Side-chain choices in an antibody against a UPF0342 protein

An arginine flanked by acidic residues marks a helical surface of the UPF0342 protein FC84_GL001246 from Lapidilactobacillus, the target of the antibody Fv examined here. All structures and binding effects described below are computed predictions, and none has been measured.

Target sequence: MTVNIYDNANEMADALRQLPQFTALQAAFGKMKADPIAYGMYQQMQQIQGELQQKQMSGQEVTDEDVQQLRDLGDKLMKVDMMKDLMDREREMNSVMDEINGIVTKPITDLYRG

Starting Fv: VH: QVQLQESGPGLVKPSETLSLTCTVSGFISFRFYIHWVRQAPGKGLEWLGVISIFGLTRYNTPFTSRLTISVDTSKNQFSLKLSSVTAADTAVYYCARELHSSLSHWGQGTLVTVSS VL: EIVLTQSPDFQSVTPKEKVTITCRASQSVHYNLHWYQQKPDQSPKLLIKHAFRLHSGIPSRFSGSGSGTDFTLTINSLEAEDAATYYCQQGGRWPFTFGQGTKLEIK

This is the structural model for those sequences.
């Protein structure tokens, strides 16, 4: 029997699709994506967050205008229950992914730990 | 990188409302989560609740009727209000930033004493 | 609510000895178990995240192991500065909970 690490990775991806955390995230994202106004605001938020992260990593100053844009979108999104649900599902899924990453990388980190 | 600092009155009278502010400096994203944790003198750590930058909250069960956690993103400030306090609420109160379920950054803590 | 029980509550140890602290969860938290160090009059400091991952800036003499319900924090060669109270914390289920703490003192 041949062991191929990429087969194992594909099996993990299949298992990931079956996780309750993934199913919940998929449902929350589907609800948001089905609302063109909410989806548009979500896309704007992602773009602004990416620009702010780039500014901070490059040492550029985050301006009052940058903060106002994020605040305006946040205020609108905070009134939408589906966005609050989406953020909670994303947090739960991100925690699972970090746990999996720790497990997968453990052989390497153990090798370098004294 | 991320720094947190709690502030508020150190003395609160019984039955009044305890009000604290956590000021955050450094990187802020819409996936930013702040937790409140307290520690009574000589005791262990007690989780109170969490809030996202957009105001999504969860509270520890014993506090759901008395605890309000809020956020003002324009000031990078997170607030805690605990109503109807008693001597049992005397503690050091911390705010902490979550990263993937662990509390990676903590404020210095602020002691709140509930006394007549 | 997941209850975390640490053992021992208190330990007096000699420098350079190996120290082991355990944390037992009432239900499985998989790898979602974290360790903190708290020195007198200081804030807790994250040591180990997700059972075994050393947090940035933490000395390699600290290590963690375990999964599910049984977890261990190990200090391989105790230094005087390691005198502190240690807490485990789970983030697998709401509410987040902490162990009762383990106080280490230097003989």
């Amino acid at each position: 029997m041949t062991v191929n690490i990429y087969d194992n990775a594909n099996e993990m991806a299949d298992a990931l699709r079956q996780l309750p955390q993934f199913t919940a995230l998929q449902a929350a994202f589907g609800k948001m994506k089905a609302d063109p106004i909410a989806y548009g605001m979500y896309q704007q938020m992602q773009q602004i967050q990416g620009e702010l992260q780039q500014k901070q990593m490059s040492g550029q100053e985050v301006t009052d205008e940058d903060v106002q844009q994020l605040r305006d979108l946040g205020d609108k999104l905070m009134k939408v229950d589906m966005m609050k649900d989406l953020m909670d599902r994303e947090r739960e899924m991100n925690s699972v992914m970090d746990e999996i990453n720790g497990i997968v990388t453990k052989p390497i980190t153990d090798l370098y730990r004294g | 990188q991320v720094q947190l600092q709690e502030s508020g009155p150190g003395l609160v009278k019984p039955s009044e409302t305890l009000s604290l502010t956590c000021t955050v400096s450094g990187f802020i994203s819409f996936r930013f989560y702040i937790h409140w944790v307290r520690q009574a003198p000589g005791k262990g750590l007690e989780w109170l609740g969490v809030i996202s930058i957009f105001g999504l909250t969860r509270y520890n069960t014993p506090f759901t009727s008395r605890l309000t956690i809020s956020v003002d993103t324009s000031k990078n400030q997170f607030s805690l209000k605990l109503s109807s306090v008693t001597a049992a609420d005397t503690a050091v109160y911390y705010c902490a930033r979550e990263l993937h379920s662990s509390l990676s950054h903590w404020g210095q803590g602020t002691l709140v004493t509930v006394s007549s | 609510e997941i209850v975390l029980t640490q053992s021992p509550d208190f330990q007096s140890v000699t420098p350079k000895e190996k120290v082991t602290i355990t944390c037992r969860a009432s239900q499985s938290v998989h790898y979602n178990l974290h360790w903190y160090q708290q020195k007198p009059d200081q804030s807790p400091k994250l040591l180990i995240k997700h059972a075994f991952r050393l947090h940035s800036g933490i000395p390699s003499r600290f290590s963690g192991s375990g999964s599910g319900t049984d977890f261990t924090l190990t200090i391989n060669s105790l230094e005087a500065e390691d005198a502190a109270t240690y807490y485990c914390q789970q983030g697998g289920r709401w509410p987040f909970t902490f162990g009762q703490g383990t106080k280490l003192e230097i003989k």

Residues are numbered sequentially along each chain, without an antibody numbering scheme, and the antibody's are labelled heavy or light. Each candidate adds one mutation to the best design so far and is compared with it.

The first candidate carries heavy Phe54→Tyr, which adds a hydroxyl to a ring in CDR-H2. The starting Fv cannot be placed reliably on the target, so the phenylalanine has no assignable partners. The candidate scores below the start. Its placement is also uncertain, and no contact explains the difference.

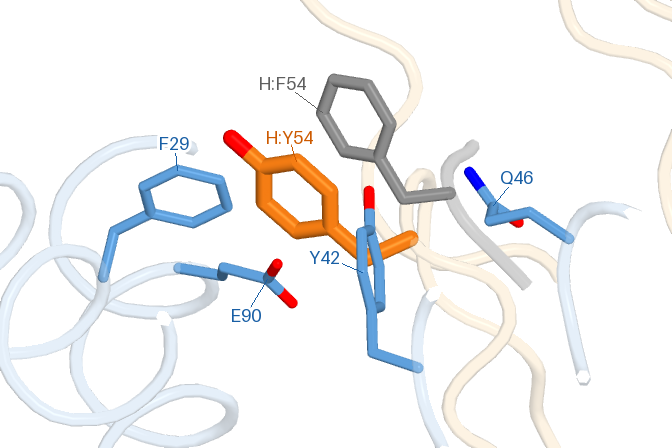
Heavy Phe54→Tyr, with the old binder laid onto the new pose, shows the old side chain in gray, the new in orange, and target Phe29, Tyr42, Gln46 and Glu90 in blue. Each close-up shows one of several predicted models, with close polar atoms joined by dashes; the discussion ignores those that don't recur across predictions.

Heavy His100→Asp puts a negative charge in CDR-H3, replacing a histidine whose contacts are likewise unknown. The result is a predicted loss. Without a dependable pose, the cause remains open.

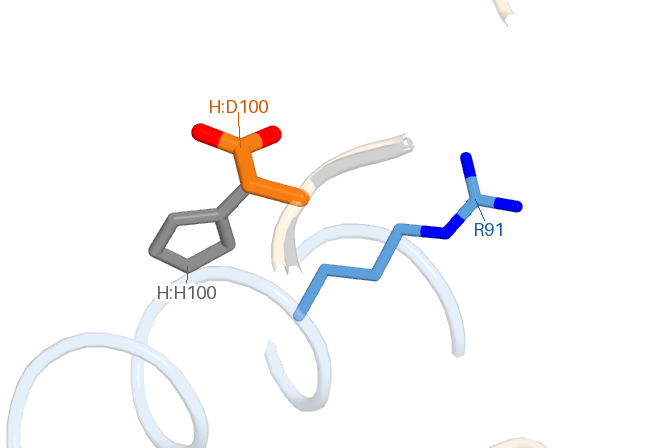
Heavy His100→Asp is shown near target Arg91, with the old binder laid onto the new pose.

In CDR-L1, light Asn32→Asp exchanges an amide, again with no defined partner, for a carboxylate of similar shape. This candidate is expected to be a weaker binder than the start. It too lacks a settled position from which to infer a reason.

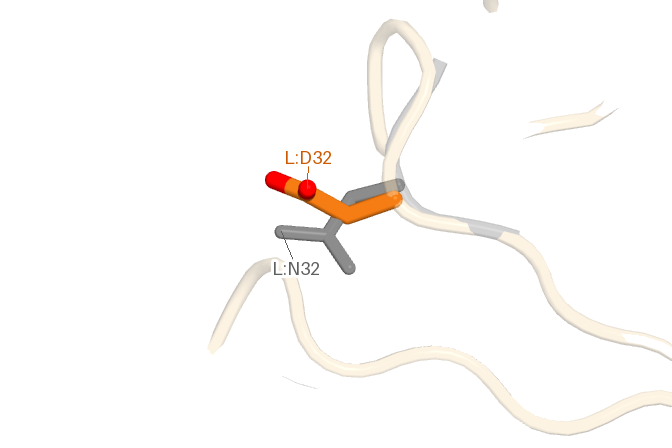
Light Asn32→Asp is shown with no target residue close enough to draw.

Heavy Arg58→Lys keeps a positive charge in CDR-H2 while removing a guanidinium group whose contacts cannot be assigned. It scores below the start, and the docking remains too uncertain to say why.

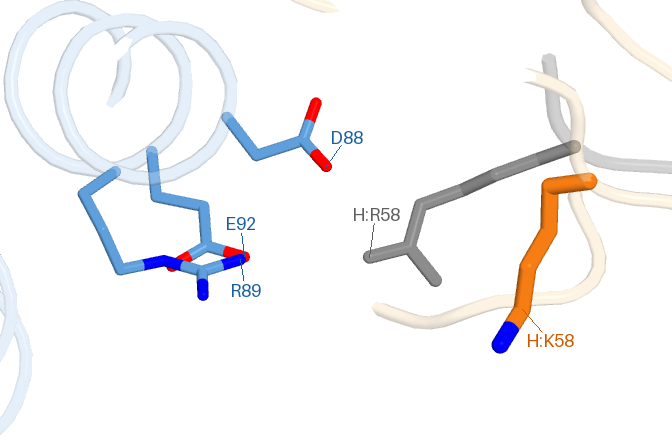
Heavy Arg58→Lys is shown with target Asp88, Arg89 and Glu92.

Heavy Ile53→Phe, also in CDR-H2, substitutes an aromatic ring for a branched side chain with no established contacts. A predicted gain follows, and the mutation is carried forward. The Fv now has a credible pose, with the ring against target Gly74. Because glycine leaves the helix surface exposed, a flat ring may cover this spot better than isoleucine can.

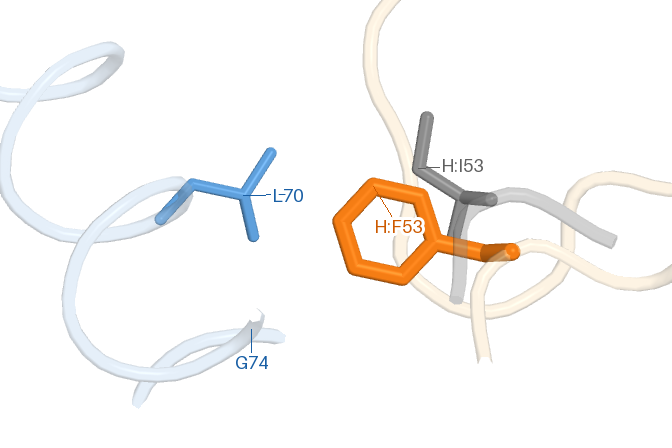
Heavy Ile53→Phe is shown with target Leu70 and Gly74.

Heavy Leu56→Ser alters a residue in the same loop that rests against target Lys84 and Asp88. The candidate is expected to be a stronger binder and becomes the best design so far. The serine forms a hydrogen bond to target Asp88, heavy Tyr33 gains one to the same aspartate, and heavy His100 meets target Asn94. A small hydroxyl-bearing residue probably suits this charged patch because it can bond to a carboxylate that leucine merely shields from water.

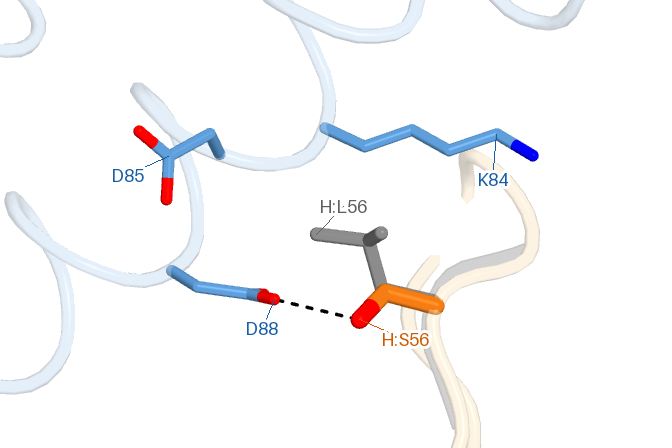
Heavy Leu56→Ser is shown with target Lys84, Asp85 and Asp88.

Light Phe52→Trp enlarges a CDR-L2 ring that lies across target Gly102, Ile103 and Lys106. The change brings a predicted loss, so phenylalanine stays. The tryptophan instead touches target Thr109 and makes a backbone hydrogen bond to target Arg113. The contacts just gained by heavy Tyr33 and His100 disappear, as does a backbone hydrogen bond from light Tyr31 to target Glu99. Losses on both chains suggest that the larger ring shifts the whole Fv.

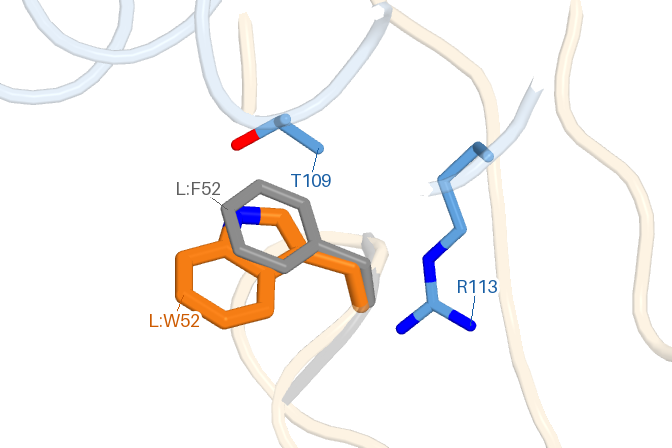
Light Phe52→Trp is shown near target Thr109 and Arg113, with the old binder laid onto the new pose.

Light His55→Leu changes a CDR-L2 residue that has no persistent contact with the target. The candidate scores above the best design so far and replaces it. Leucine has no lasting partner on the target either, but light Lys49 in the framework gains a salt bridge with target Asp98. The effect is presumably indirect, perhaps through the way the loop sits.

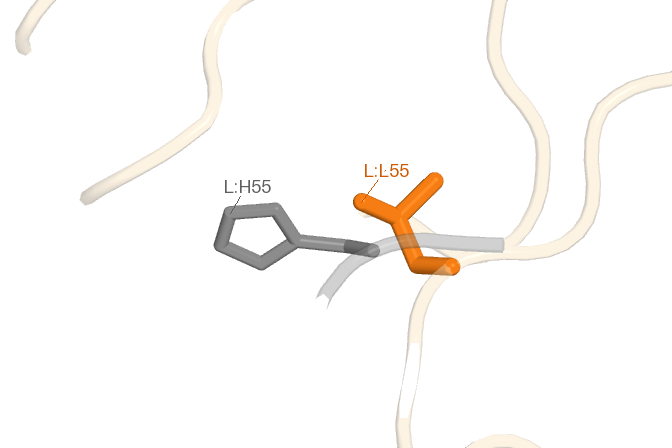
Light His55→Leu is shown with no target residue within drawing range.

Light Tyr31→Val shortens a CDR-L1 residue that leans on target Glu99 and Ile103 and bonds to that glutamate through its backbone. This Fv is expected to be a weaker binder and is set aside. Valine touches both residues but lacks the hydrogen bond. Heavy-chain contacts also rearrange, with heavy Phe30 trading target Gln49 for Gly74 and heavy Ile28 and Glu98 gaining contacts. These apparently do not make up for the tyrosine.

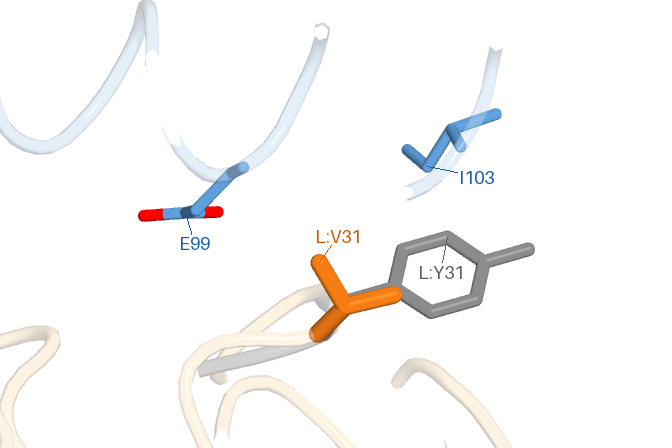
Light Tyr31→Val is shown with target Glu99 and Ile103.

Light Tyr31→Asn puts a small polar residue in place of the same ring beside target Glu99 and Ile103. It scores below the tyrosine design, which is retained. Asparagine preserves the backbone bond and the contact with target Glu99 but loses Ile103, while light Leu54 reaches target Arg113. Valine and asparagine each keep only part of what tyrosine does, suggesting that the position benefits from both the bond and broad side-chain packing.

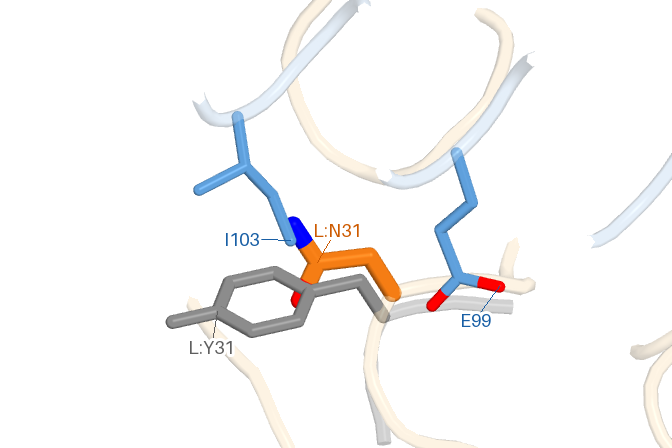
Light Tyr31→Asn is shown with target Glu99 and Ile103.

In CDR-H1, heavy Ile28→Asn replaces a hydrophobic residue whose backbone bonds to target Gln49. The outcome is a predicted loss, and isoleucine remains. Asparagine finds a hydrogen bond to target Gln56, but heavy Arg31 loses its bond to target Gln46 and heavy Phe54 parts from target Met83. The new bond may draw the loop away from a better overall fit.

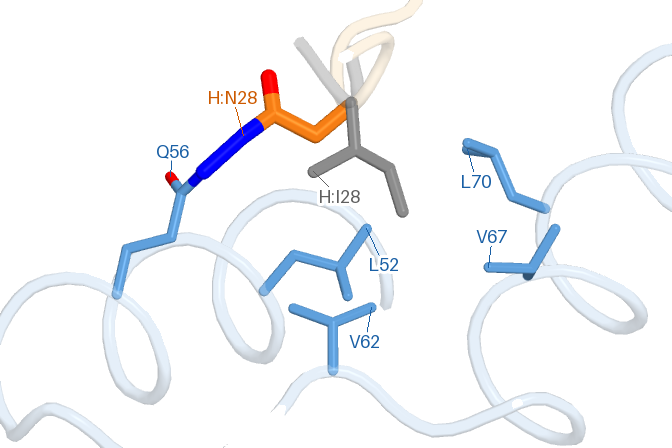
Heavy Ile28→Asn is shown with target Leu52, Gln56, Val62, Val67 and Leu70.

Heavy Ser56→Tyr exchanges the serine bonded to target Asp88 for a much larger hydroxyl-bearing residue. The candidate is expected to be a weaker binder and is not kept. Tyrosine presses against target Met78, Lys84 and Asp88 without making the hydrogen bond, probably because its hydroxyl sits too far from the backbone.

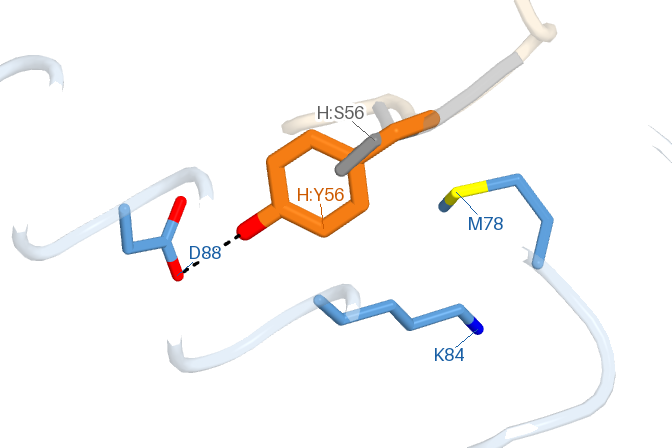
Heavy Ser56→Tyr is shown near target Met78, Lys84 and Asp88, with the old binder laid onto the new pose.

Heavy Phe32→Leu trims a CDR-H1 side chain that does not consistently touch the target. It yields a predicted gain and joins the best design so far. Leucine also makes no regular contact, yet heavy Phe30 now meets target Leu73 and heavy Glu98 settles against target Arg91. The smaller residue may give these neighbours room to approach.

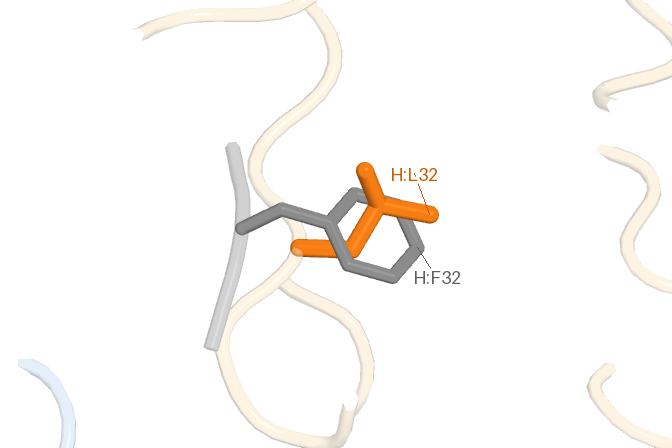
Heavy Phe32→Leu is shown with no target residue near enough to include.

Light Arg53→Tyr removes a CDR-L2 arginine that forms a salt bridge with target Asp98, bonds to its backbone and lies against target Gly102. The candidate scores below the best design so far, so arginine stays. Tyrosine holds no stable contact, and a neutral, rigid ring seems unable to replace the arginine's charge and flexible reach.

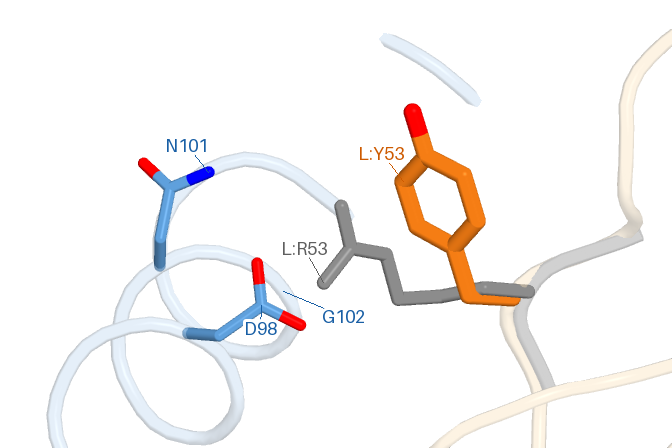
Light Arg53→Tyr is shown with target Asp98, Asn101 and Gly102.

Heavy Ser56→Ile places a branched hydrocarbon where serine bonds to target Asp88. A predicted loss leaves serine in place. Isoleucine touches target Lys84 and Asp88, much as leucine does. Heavy Arg31 gains contact with target Met87, but heavy Tyr33 loses its bonds to target Asp88 and heavy Phe54 leaves target Met45. Leucine, tyrosine and isoleucine all score below serine, which points to a preference for a short hydrogen-bond donor.

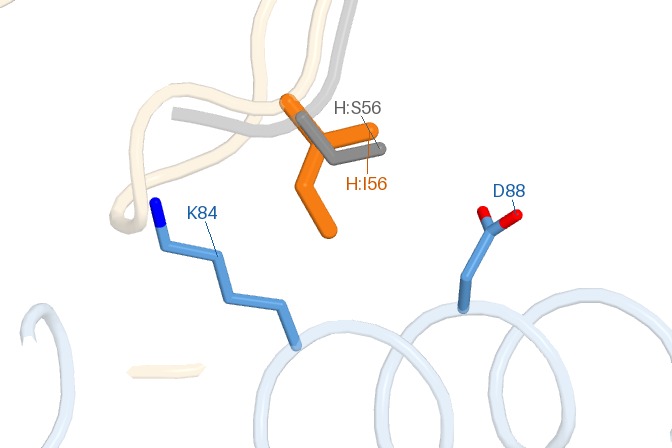
Heavy Ser56→Ile is shown with target Lys84 and Asp88.

The best design overall combines heavy Phe32→Leu/Ile53→Phe/Leu56→Ser with light His55→Leu. It is expected to be a far stronger binder than the start, although its interface is modelled with only moderate confidence.

Final Fv: VH: QVQLQESGPGLVKPSETLSLTCTVSGFISFRLYIHWVRQAPGKGLEWLGVISFFGSTRYNTPFTSRLTISVDTSKNQFSLKLSSVTAADTAVYYCARELHSSLSHWGQGTLVTVSS VL: EIVLTQSPDFQSVTPKEKVTITCRASQSVHYNLHWYQQKPDQSPKLLIKHAFRLLSGIPSRFSGSGSGTDFTLTINSLEAEDAATYYCQQGGRWPFTFGQGTKLEIK

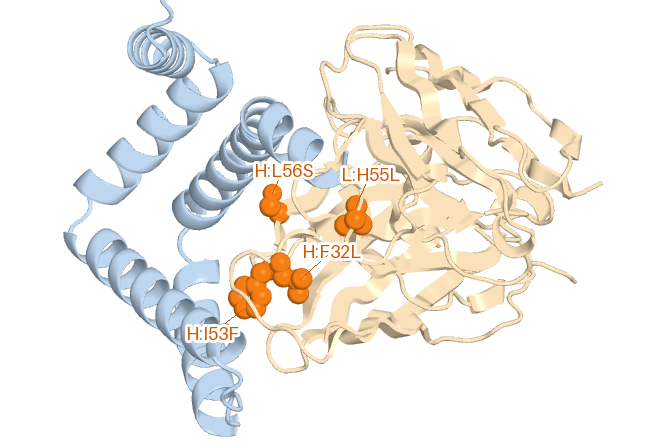
The whole final complex is shown with the target in pale blue, the binder in pale orange and the side chains that differ from the start as orange spheres.

The predictions favor hydrophobic side chains against the target's leucine- and methionine-rich patch. Heavy Phe30 covers target Met45, Leu70, Leu73 and Gly74, while heavy Phe54 sits among target Met45, Leu77, Met78, Met83 and Met87. Heavy Ile28 and Phe53 both touch target Leu70 in the final model. At a separate patch around target Ile103, the preferred rings are light Tyr31 and Phe52.

The charged surface appears to need well-placed polar partners. Target Asp88 accepts hydrogen bonds from heavy Ser56 and Tyr33. Target Arg91, the arginine amid the acids, pairs with heavy Glu98 and is flanked by heavy Tyr33 and light Trp94. Target Asp98 takes salt bridges from light Lys49 and Arg53 and hydrogen bonds from light His50 and heavy His100.

Away from direct contact, the predictions favor leucine at heavy 32 and light 55. They argue against bulk at heavy 56, tryptophan at light 52, small residues at light 31, asparagine at heavy 28 and giving up the arginine at light 53. For this target, a new contact is best judged together with those it displaces elsewhere in the Fv.